# Shaping a minibinder against an aldehyde-activating protein

The site on this aldehyde-activating protein from Pseudomonadota posed a familiar chemical problem: greasy side chains lay interspersed with polar groups. A binder had to cover the former without stripping water from the latter and leaving them unpaired.

Target sequence: MSKLKGGCMCGDIRFDCSDEPNVTAVCHCPDCQKLCGTAFSIVVGINSDSLVVDGEPNVFETVGQSGQAVERNFCGKCGSPLYSVVHSMPGTTFLKAGTLDDTSWLDPTIEFFCETAQPWMQKADNRVKFPLMPE

Starting minibinder, 91 residues: SEELKEVIREMMRFIRENAGDPELMTLAANELSKLGGLSSEEMFRIIKKHVPSMSDESVDELVRILDRLLEVSGSLNPFFAVLAAMQGAQF

Each mutant was made from the working design, the best one so far, and compared with it. All structures and binding effects here came from computation, not experiment.

## Helix 5 and the tail

The binder changes N77→L + A84→G were predicted to underperform the working design. On helix 5, N77 had rested against the target's N22 and V23, and A84 against its M89 and F112. The mutant had no reliable docked arrangement. Glycine removes a methyl group and tends to loosen helices, but leucine could also have been responsible.

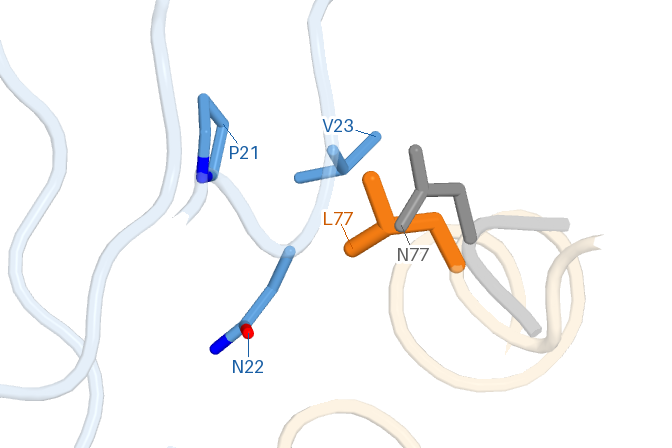
N77→L laid onto the earlier pose near target P21, N22 and V23, with the old side chain gray, the new one orange and target residues blue. In every panel, a dashed line is a polar contact in that particular model; the text follows the consensus of the predictions, so the two can differ.

When Q90→N + F91→L were introduced into the binder's tail, predicted binding declined. Q90 had hydrogen-bonded to the target's D31 and Q65 backbone and touched its F113. The F91 ring had nestled among target C27, V43, F94 and F112, while its backbone bonded to R72, S84 and K96. The mutant could not be placed with confidence; a shorter amide, the missing ring or both may have been to blame.

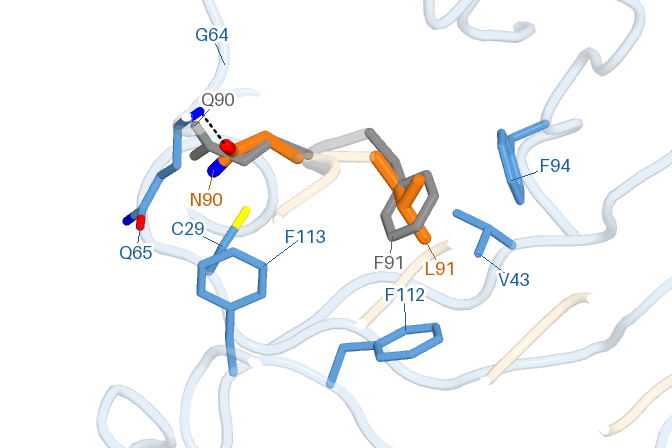
Q90→N + F91→L near target V43, Q65, F94, F112 and F113.

F91→A alone was expected to make binding far weaker, and no dependable pose emerged. Alanine keeps the backbone groups that had made the hydrogen bonds, so the loss pointed to the ring. It probably anchored the tail by filling that hydrophobic pocket.

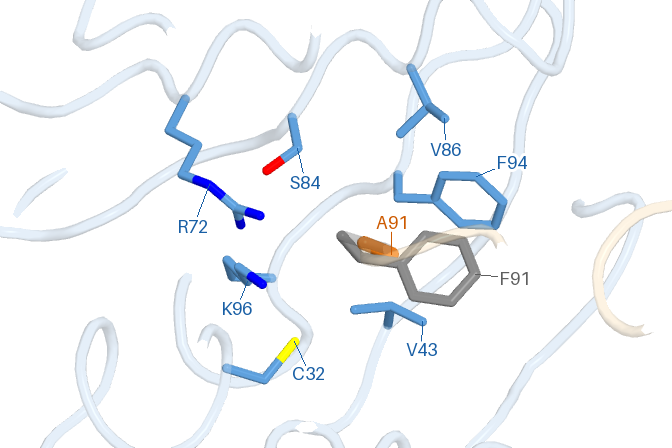
F91→A among target V43, R72, S84, F94 and K96.

## The polar edge of helix 2

S33→N left the modelled binder about as sticky as before. Serine and asparagine both hydrogen-bonded to the target's N22, suggesting that either small polar group would serve. Binder K34 lost its contact with target N47, and the starting design stayed in place.

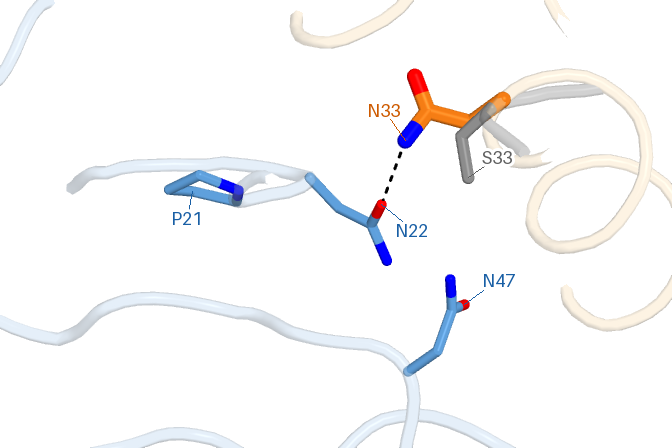
S33→N beside target P21, N22 and N47.

## The aromatic pocket and helix 5

What N77→R + F91→E did to predicted binding was reduce it sharply, leaving no trustworthy pose. Arginine put a long, charged chain where N77 had met target N22 and V23. Glutamate offered a carboxylate to the ring's greasy pocket, where shedding water would be costly. That fitted the alanine result, although arginine's share was unknown.

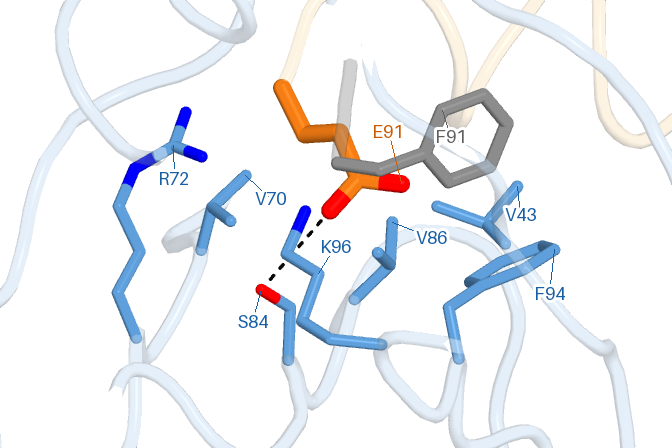
F91→E near target V43, R72, F94 and K96.

Computed binding after A81→V + F91→S was much weaker, again without a convincing pose. Binder A81 had sat against target I110 and F112, where branched valine might have been crowded. However, swapping the ring for a small polar serine could have explained the loss by itself.

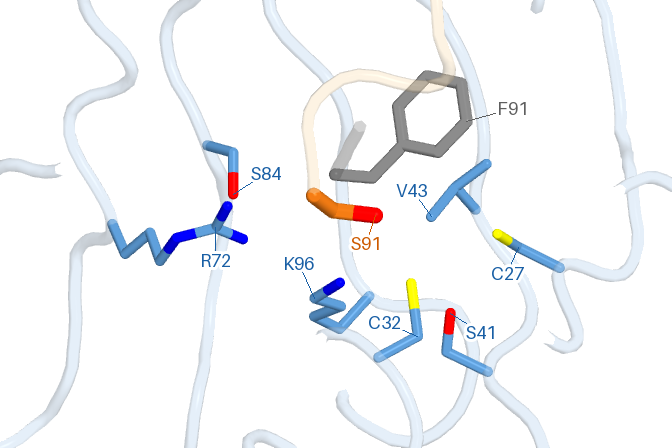
F91→S near target C27, V43, S84 and K96.

The P78→Y mutant was predicted to outperform the working design. This helix 5 proline had only grazed the target's I110, whereas tyrosine lay against both I110 and V128. The broad ring probably covered hydrophobic surface that proline could not reach. Although the F91 backbone lost its bond to target R72, this mutant became the working design.

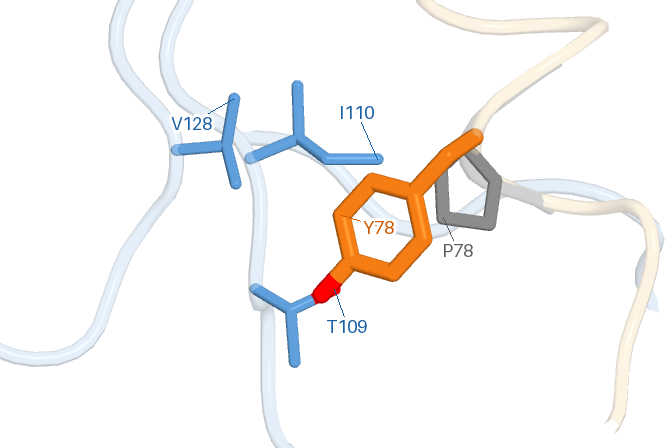
P78→Y beside target T109, I110 and V128.

With F80→H introduced into helix 5, modelled binding held roughly steady. Phenylalanine had leaned on target N22; in a shifted pose, histidine touched M89 and hydrogen-bonded to the S88 backbone. Binder K5 gained contacts with target N126 and V128, while binder E23 and T26 lost theirs with Q68, P90 and M89. Gains and losses apparently cancelled, and F80 stayed.

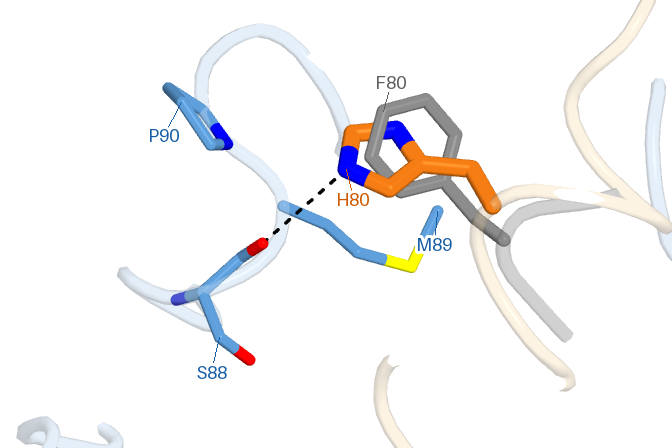
F80→H near target S88, M89 and P90, with the old binder laid onto the new pose.

F91→Y was expected to weaken binding, so it was not kept. Tyrosine met the same target residues, C27, V43, F94 and F112, and preserved the backbone bonds to S84 and K96. The contacts did not explain the decline, though the added hydroxyl may have been unwelcome in a pocket suited to a plain ring.

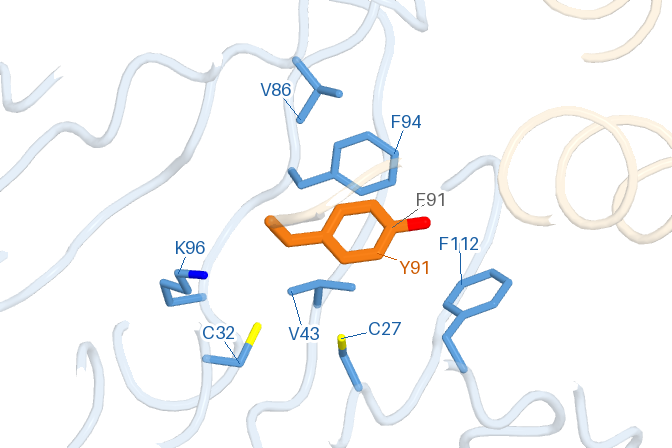
F91→Y among target C27, V43, F94 and F112.

A81→I + L83→F made the binder far less sticky in the model, with no credible docked pose. Both changes enlarged helix 5 side chains already touching the target, A81 at I110 and F112, and L83 at M89. The extra bulk may have kept the helix from seating, but neither change was tested alone.

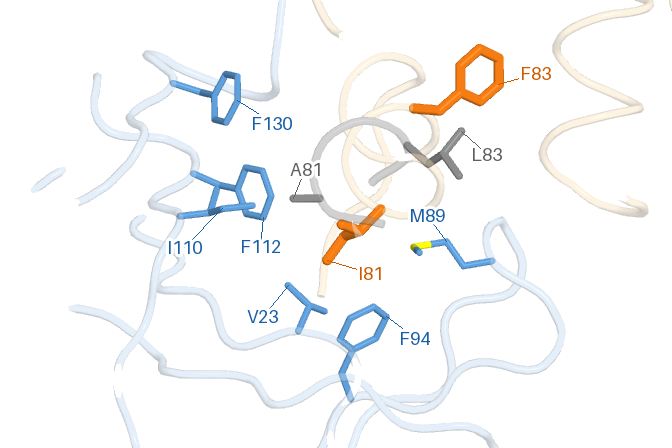
A81→I + L83→F near target M89, I110, F112 and F130.

## Helix 2 and its neighbors

S33→N, now tried with Y78 present, did essentially nothing to predicted binding. Serine had only brushed target N47 in this design, and asparagine formed a hydrogen bond to N22. Meanwhile, binder K34 lost its N47 contact and its salt bridge to target D49, perhaps offsetting the gain. Serine remained.

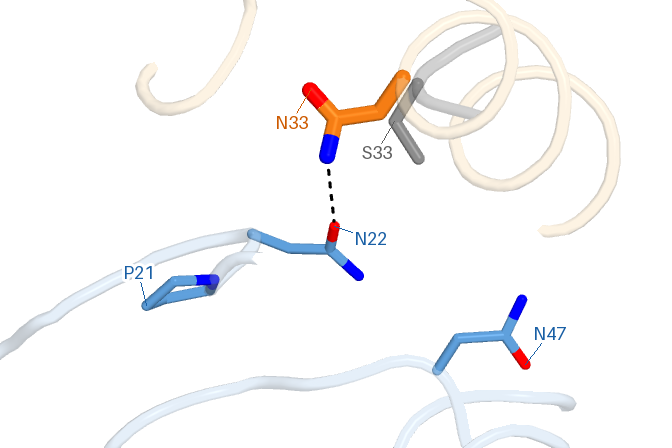
S33→N near target P21, N22 and N47.

Computed binding after A19→R + T26→V was stronger, and both changes were carried forward. Binder position 19, in a loop, made no lasting target contact with either side chain. On helix 2, valine touched target M89 and P90 just as threonine had, while binder Q87 stopped resting on S88. Replacing a hydroxyl with a methyl plausibly suited that nonpolar patch, but the credit could not be divided.

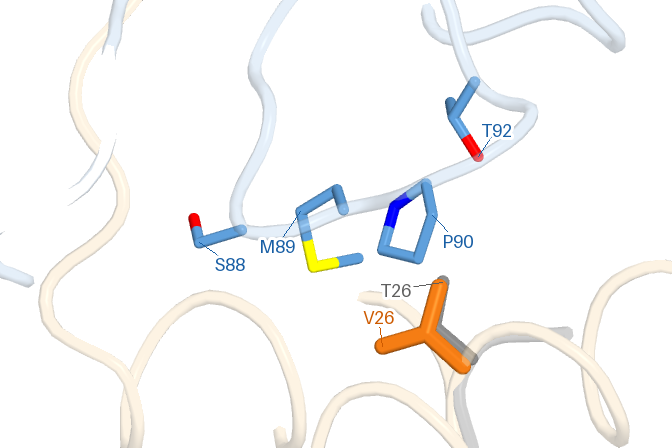
T26→V beside target S88, M89, P90 and T92.

V26→T + K34→R fell short of the working design in predicted binding. V26 had covered target M89 and P90, and K34 had skimmed N47 and D49; neither replacement held a steady contact. The pose moved, bringing binder L4 and K5 onto target T109, N126 and V128, while binder E23 and L27 left P90 and E23 lost its bond to Q68. This fitted a preference for valine, though arginine could also have driven the shift.

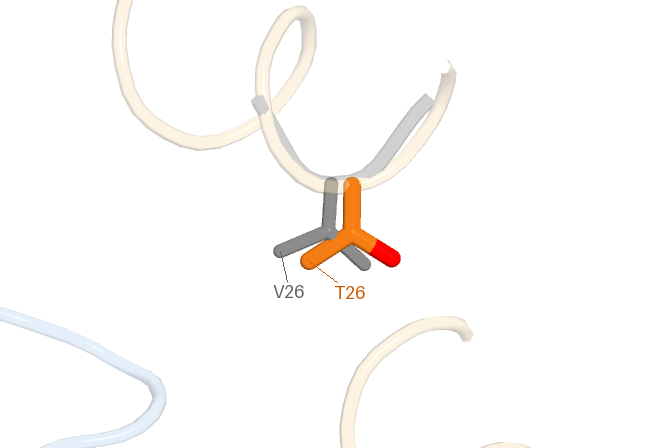
V26→T with the old binder laid onto the new pose, and no target residue near enough to draw.

When N30→L + A81→Y were introduced, predicted binding dropped steeply. Binder N30 had hydrogen-bonded to target T92 and the P90 backbone, whereas leucine merely touched G91 and T92. Tyrosine kept alanine's contacts with I110 and F112, added V23 and A25, and bonded to the V23 and G45 backbones. Its helix 5 neighbors rearranged, with Y78 leaving target V128 and V82 leaving F130. Lost polar pairing, a wedged helix or both may have outweighed the new contacts.

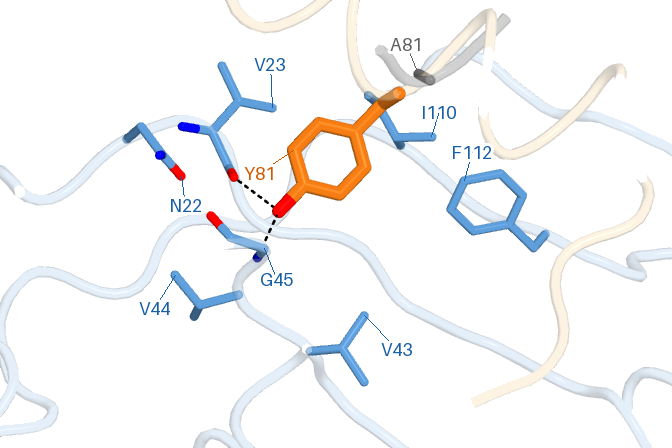
A81→Y near target V23, G45, I110 and F112.

## Helices 1 and 5

L4→I + N77→Q was expected to strengthen binding, and the pair entered the working design. On helix 1, leucine and isoleucine alike only grazed target V128. N77 had touched target N22 and bonded to its backbone, while the longer glutamine lay against V23 and I110. Binder N30 also gained a bond to N22, F80 reached V23, and E23 reached S88. Glutamine's reach was a plausible cause, although the two changes were never separated.

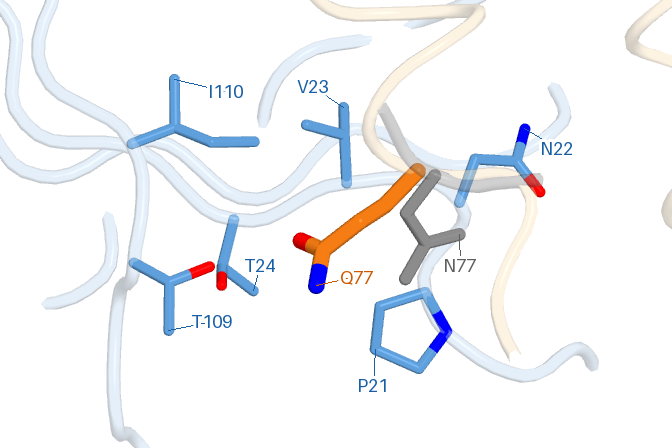
N77→Q near target N22, V23, T24 and I110.

F80→H, tried on this design, left the modelled binder hardly more or less sticky. Histidine kept phenylalanine's contacts with target N22 and V23 and added a hydrogen bond to N22. Binder I8, S33 and Q77 gained contacts with target F130, N22 and T24, respectively, while E23 lost S88. This partly polar spot seemed to accept either ring, and F80 was retained.

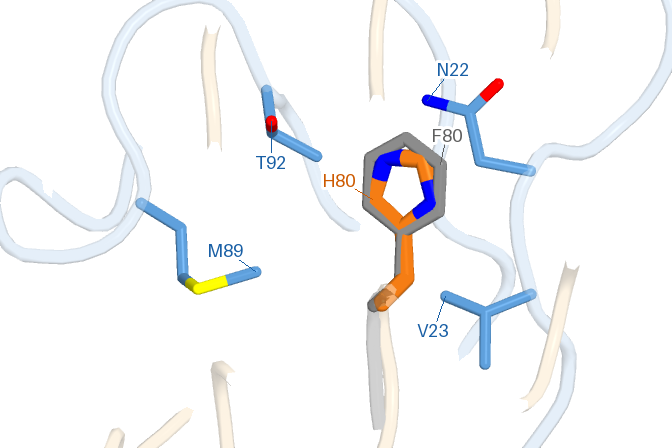
F80→H beside target N22, V23, M89 and T92.

## What this target wants

The best design carried L4→I + A19→R + T26→V + N77→Q + P78→Y. It was predicted to bind far better than the start, with a confidently modelled interface.

Final sequence: SEEIKEVIREMMRFIRENRGDPELMVLAANELSKLGGLSSEEMFRIIKKHVPSMSDESVDELVRILDRLLEVSGSLQYFFAVLAAMQGAQF

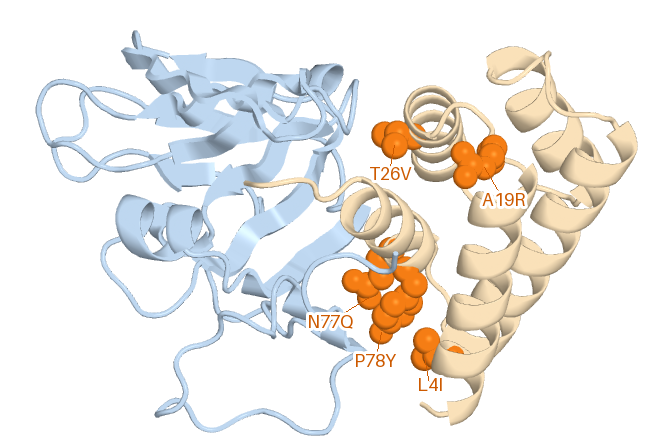
The final complex, with the target pale blue, the binder pale orange and side chains that differ from the start as orange spheres.

The predictions favored phenylalanine at binder position 91, filling the target pocket of C27, V43, F94 and F112 while its backbone bonded to S84 and K96. They also favored tyrosine at 78, covering I110 and V128 and, in the final model, hydrogen-bonding to T109.

With less certainty, because the changes came in pairs, they favored valine at binder position 26 against target M89 and P90, glutamine at 77 against V23 and I110, and alanines at 81 and 84 against F112. The best design also kept binder N30 paired with target N22, T92 and nearby backbone, Q90 with D31, and K34 with D49. Binder position 33 tolerated serine or asparagine, and 80 phenylalanine or histidine.

Above all, the predictions argued against replacing F91, even with tyrosine. More tentatively, they disfavored extra bulk at binder positions 81 and 83, glycine at 84, a shorter amide at 90, and trading the hydrogen bonds of N30 for a greasy side chain.